Interviewer: Which surface does this 83-residue minibinder cover on its target, a poly [ADP-ribose] polymerase sequence from Baetidae?

The target is: MSNQWVEGYTLEEVETSHKDYGWIVSKVKKSGGTFNIKKVFRIKNSSTWNAYQMTREAIFYEMGRKRVPEQRLFHGSPWAMQIAEQGFKIEYARSSGACGAGIYFSSKSSESYQYSCKNGSQTNVYLLVCKVALGVTVSGNRLEAGTHSVISGTKHVIYNETQAYPSYLIQII

The starting binder is: MTIYRLTARAPNAREARRIVREFEAATGDRIAFLAVRARNDDGDDVASFFATSPEVLEAFRRFLEARGVRVTGAEPVRVSVSA

The two are predicted to dock like this:
């Protein structure tokens, strides 16, 4: 059956000699990750990138046309491959998290890794590195009027699916 | 990138997100829903919706109105800025 979707998703393996591989490995290790990295892929997805750009421009507007704070953060999920292709889907976010039904990211790779292993599978375990448009951040456990993300310790939570762009897919095993 | 903004007297955030997803599924067009904020002293929420096309937002306006959501902005507002 033909796919209704026409373009613009590829996974490009990052060679171990490439500076981006070194950067990813360093980011994982400096943030507490002790797991082995099998492969790293650069995600090229025009649909999710365009949606991210649209949302970042909207946040820019809401911030009075000030530069939007962004960070590269980890996201662990048994659905990492689907997220790379389709983008995030808020109704698949776990609603039982401390900050409610949002999409959770961490500055700690070890913290995000726990969610990649949640279904018990020992094959096809992946971790995402995502560009996240944090905008105006509130500390606590819920979003407030005029804010765009919640920070709670090492966790960052967003509530709009297009507020993050999965940039790299790390294959662990 | 050029974007446009439409505001509505909000359904709650959960309902606003549901409506956006229904629209996106029906049309294939993307809507960004960012925030609900108080509009007046009574605490009524105002939702902001963004798209890259004013035509998409006009279609979304009709979609909202068909579901009883009151649109408060006169028309989509251009907010084209690159950062």
């Amino acid at each position: 059956m033909s796919n209704q979707w026409v373009e613009g998703y590829t996974l490009e393996e990052v060679e171990t000699s490439h500076k981006d591989y070194g950067w990813i490995v360093s980011k994982v290790k400096k943030s507490g990750g002790t797991f082995n990295i099998k492969k790293v892929f650069r995600i090229k997805n025009s649909s999710t990138w365009n949606a991210y750009q649209m949302t970042r421009e909207a946040i820019f507007y809401e911030m009075g046309r000030k530069r939007v704070p962004e960070q590269r953060l980890f996201h662990g999920s048994p659905w990492a491959m689907q997220i790379a292709e389709q983008g995030f889907k808020i109704e698949y976010a776990r609603s039982s998290g401390a900050c409610g039904a949002g999409i959770y990211f961490s500055s700690k790779s070890s913290e995000s890794y726990q969610y990649s292993c949640k279904n018990g599978s020992q094959t096809n375990v992946y971790l995402l590195v995502c560009k996240v448009a944090l905008g105006v951040t509130v500390s606590g456990n819920r979003l407030e009027a005029g804010t765009h993300s919640v920070i709670s310790g090492t966790k960052h939570v967003i509530y709009n699916e297009t507020q993050a762009y999965p940039s790299y897919l790390i294959q662990i095993i | 990138m050029t974007i446009y903004r439409l505001t509505a007297r909000a359904p709650n955030a959960r309902e606003a997100r549901r409506i956006v997803r229904e629209f996106e599924a029906a049309t294939g067009d993307r809507i960004a829903f960012l925030a609900v904020r108080a509009r007046n002293d009574d605490g009524d929420d105002v939702a902001s919706f963004f798209a890259t096309s004013p035509e998409v937002l006009e279609a979304f306006r009709r979609f909202l109105e068909a579901r009883g959501v009151r649109v408060t902005g006169a028309e989509p507002v251009r907010v084209s800025v690159s950062a």

Designer: Mainly a helical face bearing target M54, E57, A58, Y61 and E62, plus a neighboring loop from Y159 to T162. Every structure and outcome here is predicted, and none is measured.

Interviewer: How would you label V77E for binding: gain, loss or neutral?

Designer: A predicted loss. Binder V77 has no stable contact, and the glutamate only grazes target Y61. Hydrogen bonds to target S47 and E57 appear elsewhere, but binder M1 and T52 stop packing against target E57 and M54, respectively, which may outweigh them.

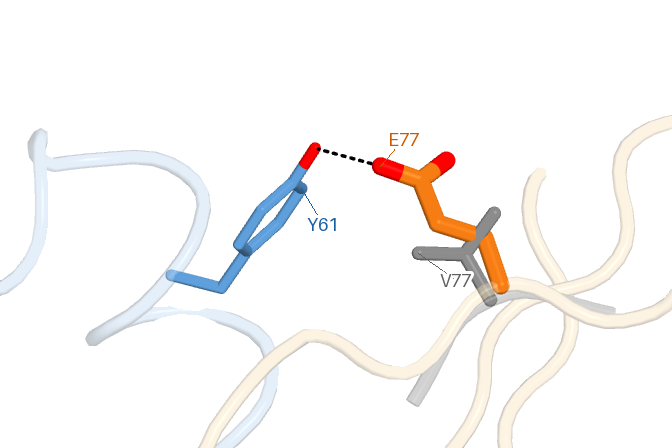
V77E beside target Y61, with the old side chain gray, the new one orange and target residues blue. Dashes in these pictures mark polar contacts in a single prediction; some don't hold up in repeat predictions, and the text doesn't count them.

Interviewer: Would the M1I mutant bind better or worse than the current lead, still the starting design?

Designer: Neither; it is predicted to be about the same. Isoleucine covers target Q53, M54 and E57 as methionine does, suggesting either hydrophobic side chain serves at this terminus. Binder R17 loses its hydrogen bond to the target Y159 backbone. The swap is not kept.

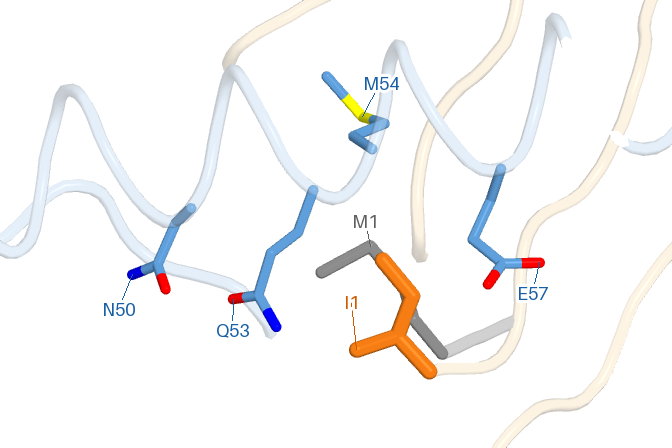
M1I with target Q53, M54 and E57.

Interviewer: Say we put A32P into the binder. Gain, loss or no real change?

Designer: A large predicted loss. This loop alanine lightly touches target M54 and T55, and the mutant has no reliable docked position. Proline restricts the backbone, so it may distort the loop where binder F33 bonds to target N160.

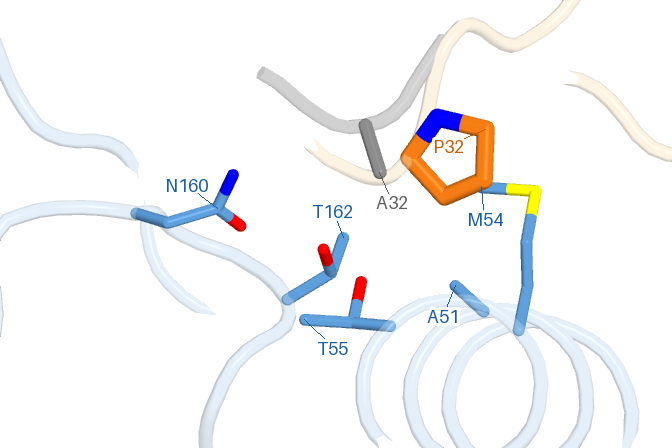
A32P overlaid on the lead's pose, near target M54, T55 and N160.

Interviewer: What label fits R5S, R30S and F33L together?

Designer: Loss, and a large one as computed. Binder R5, on the first strand, gives up target Y61, while loop residue R30 gives up target A51, M54 and T162. Serine is probably too short to reach. Position 33 also loses its backbone hydrogen bond to target N160, so no single swap takes the blame.

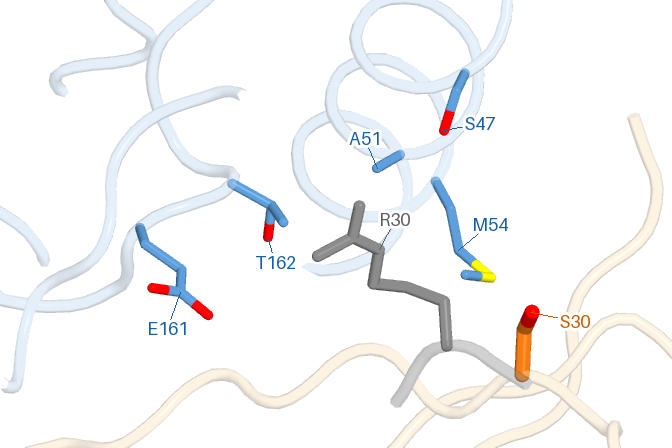
R30S with target A51, M54 and T162.

Interviewer: Would R17L, F33Q and F50L bind better or worse than the current lead?

Designer: Far worse, by prediction. In the lead, binder R17 on the first helix and F33 hydrogen-bond to the target's Y159 and N160, while F50 on the second strand lies against target A58, Y61 and E62. The mutant cannot be placed confidently, perhaps because both patches are disturbed at once.

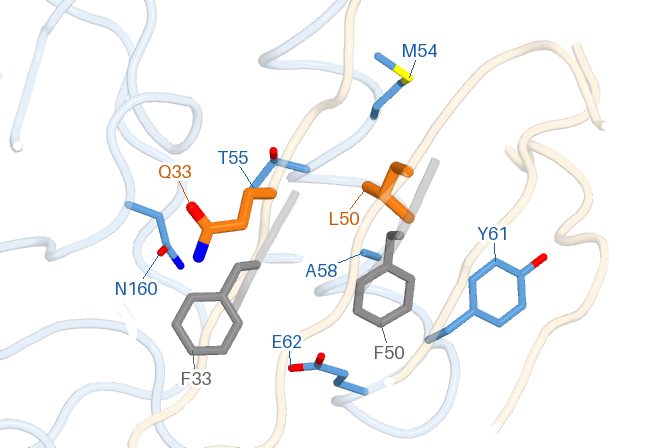
F50L and F33Q with target A58, Y61, E62 and N160.

Interviewer: Suppose we introduce F33Y, L34F and F50L. Does binding change?

Designer: It is predicted to fall sharply. Binder loop residue L34 normally rests on target A58, I59 and E62, sharing that helix with binder F50. The mutant's placement is too uncertain to read new contacts, and the three effects cannot be separated.

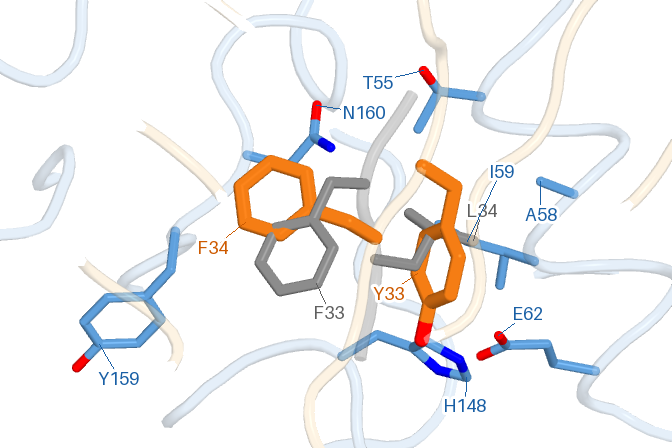
L34F and F33Y overlaid on the lead's pose, near target A58, I59, E62 and N160.

Interviewer: Gain, loss or neutral for R17L, R30F and A51F?

Designer: A large computed loss, with no dependable pose. Two binder arginines that contact the target become hydrophobic. The binder's own A51, on the second strand, only brushes target M54, and a ring may not fit there, though that is conjecture.

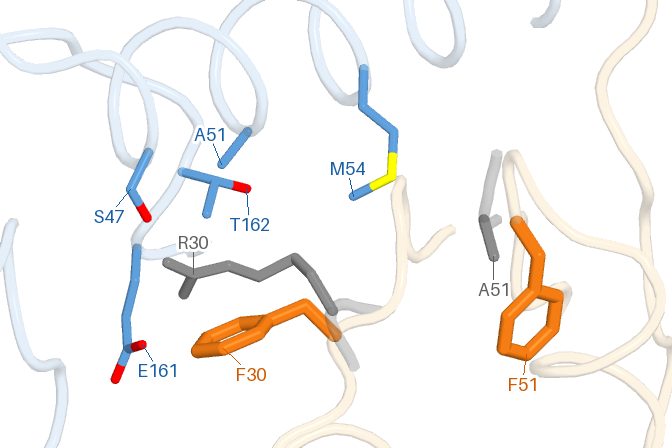
R30F and A51F overlaid on the lead's pose, near target A51, M54 and T162.

Interviewer: Is a mutant with R5W, V79L and V81Y better or worse than the current lead?

Designer: Much worse in predicted binding. Binder R5 and V79 both lean on target Y61, and V81, in the terminal loop, skims target E57 and F60. Bulkier replacements might crowd this edge, but there is no trustworthy pose to show it.

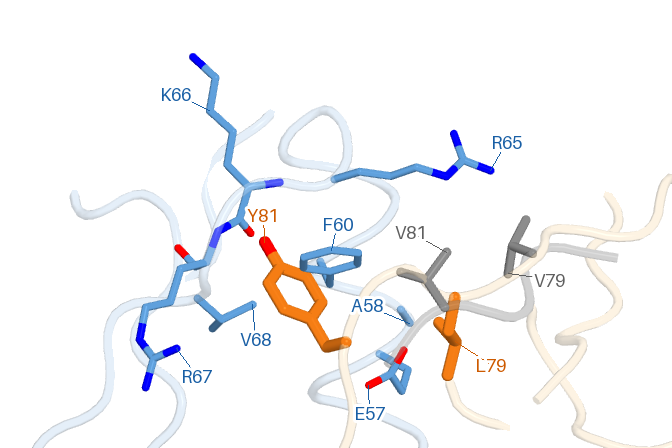
V81Y and V79L overlaid on the lead's pose, near target E57, F60 and R65.

Interviewer: Say we make F50I alone. Gain, loss or no real change?

Designer: A large predicted loss. Phenylalanine spans target A58, Y61 and E62, whereas the isoleucine mutant finds no convincing pose. Hydrophobicity alone seems insufficient here: a flat ring probably offers reach and shape that a shorter, branched side chain lacks.

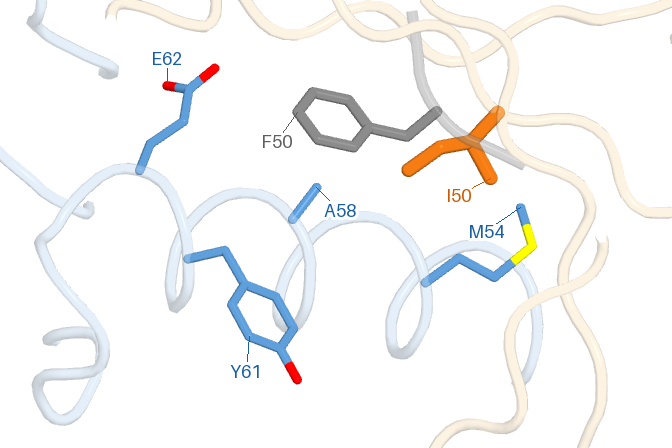
F50I with target A58, Y61 and E62.

Interviewer: How would you label I3L, R30S and A83V?

Designer: A heavy loss in the model. Binder loop position 3 shifts from target E57 and A58 to M54 and E57. Serine at 30 retains just a glancing touch on target M54, and position 83 has no lasting contact either way. Losing the arginine's packing is a plausible cause, but R30S again comes with other swaps.

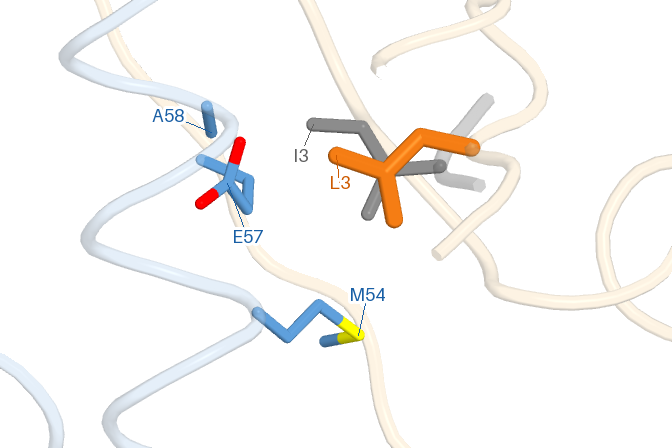
I3L with target M54, E57 and A58.

Interviewer: Would M1Y, F33K and L34Y bind better or worse?

Designer: Far worse, as predicted. Binder M1 and L34 sit on successive stretches of the target helix, and the F33 backbone holds target N160. New rings or the added charge could upset that fit, but the mutant's position is too doubtful to tell.

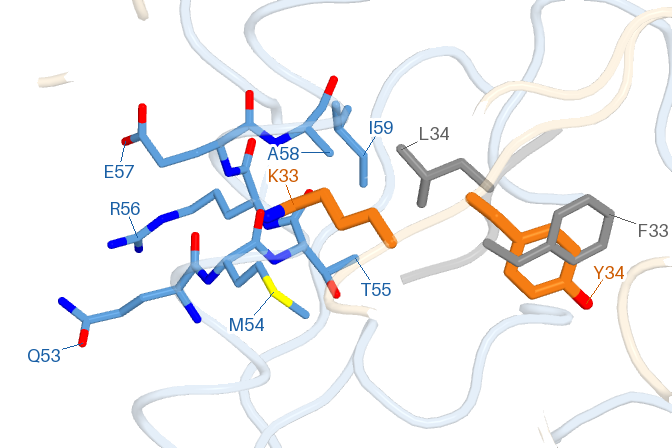
L34Y and F33K overlaid on the lead's pose, near target M54, T55, A58 and I59.

Interviewer: Imagine I3F, R21F and F50W in the binder. What happens to binding?

Designer: A steep drop is predicted, with no reliable pose. Phenylalanine cannot make the salt bridges that binder R21, on the first helix, forms with target E91 and E161. Positions 3 and 50 also both grow beside target A58 and may compete for room.

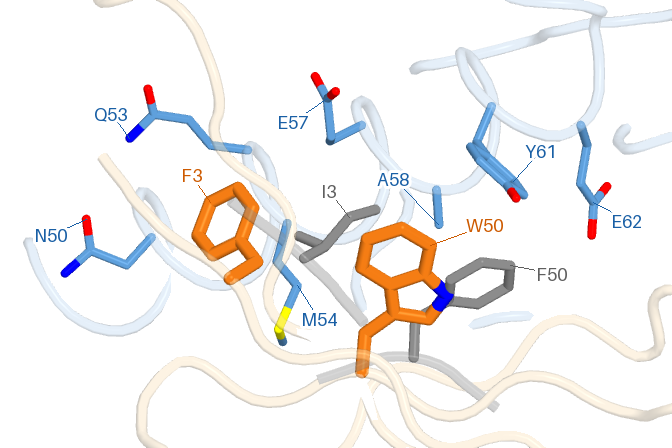
F50W and I3F with target E57, A58, Y61 and E62.

Interviewer: Is F50Y a gain, a loss or neutral?

Designer: A predicted gain. Tyrosine preserves the ring's packing against target A58, Y61 and E62 and adds a hydrogen bond to E62. A hydroxyl is a good partner for a carboxylate, which likely explains the benefit. This mutant becomes the current lead.

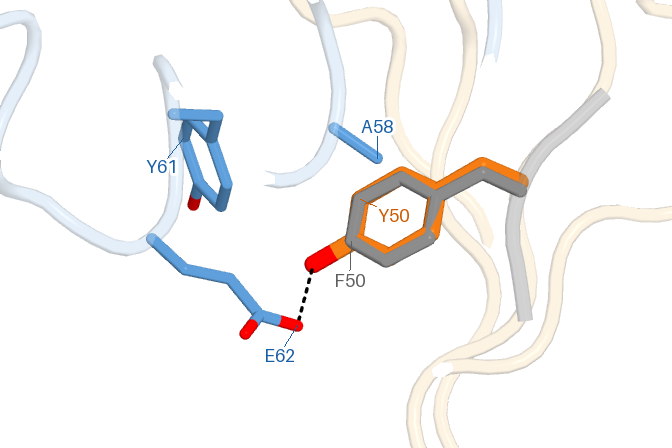
F50Y with target A58, Y61 and E62.

Interviewer: Would adding I31R, F33Y and V79T make that lead better or worse?

Designer: Far worse in computed binding. Binder loop residues I31 and V79 only graze target M54 and R65, respectively, and F33 bonds through its backbone. The mutant has no credible placement, and those modest contacts do not explain so large an effect.

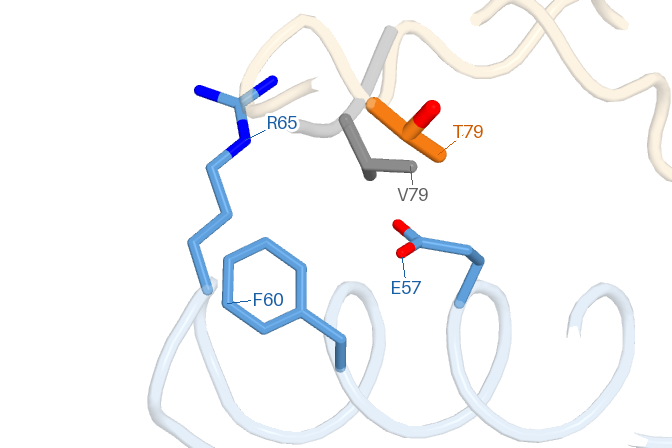
V79T with target E57, F60 and R65.

Interviewer: Say we add only L34F. Gain, loss or no real change?

Designer: No real change is predicted. The ring keeps leucine's contacts with target A58, I59, E62 and H148, and both it and binder A32 now pack against target T55. The site seems to accept the bulk without rewarding it, so leucine stays.

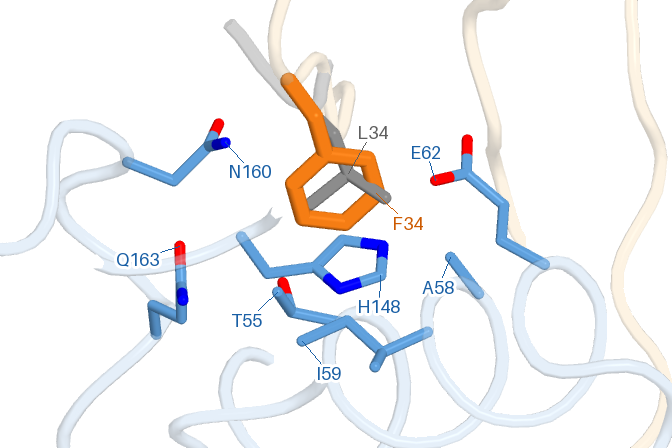
L34F with target T55, A58, I59, E62 and H148.

Interviewer: What is your label for T2K, V36L and S80D?

Designer: A gain in predicted binding. All three lie in loops. Position 80 goes from brushing target E57 to a salt bridge with target R65. Position 36 goes from skimming target A145 and G146 to a backbone-to-backbone hydrogen bond with G146. Position 2 has no stable contact before or after.

Elsewhere, binder R21 trades its salt bridges for packing on target I90, binder R30 pairs with target E161, binder A32 settles against target T55, and binder R17 loses its bond to target Y159. The new charge pairs and backbone bond may drive the gain, but no swap is isolated. All three carry forward in the current lead.

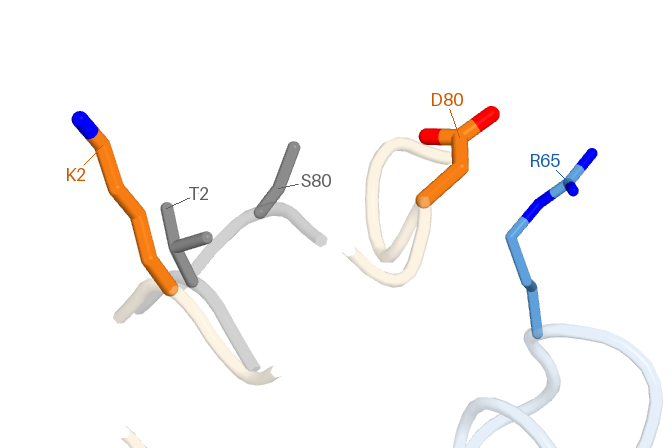
S80D and T2K, with the two binders superimposed and target R65 drawn.

Interviewer: Would S48K bind better or worse than the current lead?

Designer: Much worse, the prediction says. Serine and lysine alike scarcely touch target E62 from the second strand, so no salt bridge forms. Meanwhile binder R30, L36 and V81 lose their respective holds on target E161, G146 and F60. The longer side chain may shift how the binder sits.

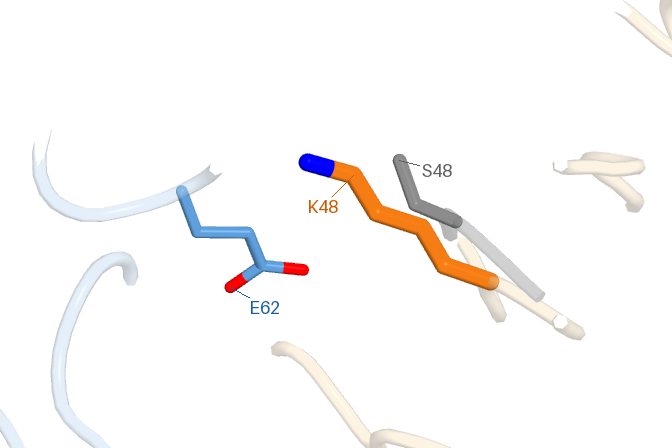
S48K with target E62.

Interviewer: Suppose we build in A13M. Gain, loss or no real change?

Designer: A large predicted loss. Neither residue makes steady target contact from the first helix. Nearby, binder R17 exchanges packing on target Y159 for a bond to its backbone and packing on target I90, while binder R21 leaves I90 to pair with target E91. Binder E24 also moves clear of the like-charged target E161. These changes suggest a shifted helix but do not account for the loss.

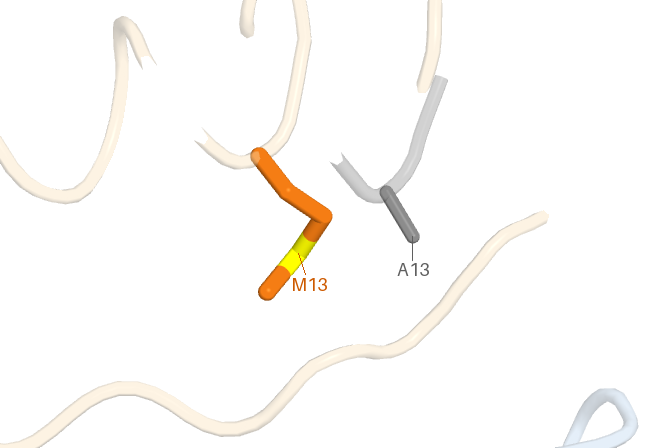
A13M, with no target residue close enough to draw.

Interviewer: Which design comes out best overall?

Designer: The one carrying T2K, V36L, F50Y and S80D. It is predicted to bind better than the starting design, with a confidently modelled interface.

Its sequence is: MKIYRLTARAPNAREARRIVREFEAATGDRIAFLALRARNDDGDDVASFYATSPEVLEAFRRFLEARGVRVTGAEPVRVDVSA

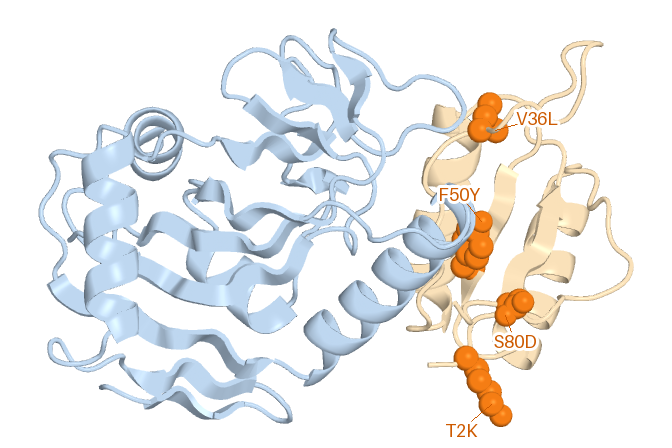
The whole final complex, with the target pale blue, the binder pale orange and side chains that differ from the start as orange spheres.

Interviewer: So what does this target want from a binder?

Designer: The predictions favor a ring at binder position 50 against target A58, Y61 and E62, preferably tyrosine for its hydrogen bond. Beside it, position 34 takes leucine or phenylalanine, and further along the target helix, position 1 takes methionine or isoleucine. Binder I3, R5, A32, T52, V79 and V81 complete the packing on that helix.

Around this core, the favored design pairs binder D80 with target R65 and binder R30 with target E161. It also uses the backbones of binder F33 and L36 to bond to target N160 and G146. Those four positions change only in combinations, so their individual side-chain needs are less certain.

The predictions argue against isoleucine at binder position 50, proline at 32, lysine at 48, methionine at 13 and, less strongly, glutamate at 77. They also disfavor replacing several established contact residues at once. Even a position that hardly touches the target can be costly to change, so judge each swap by what happens across the whole interface.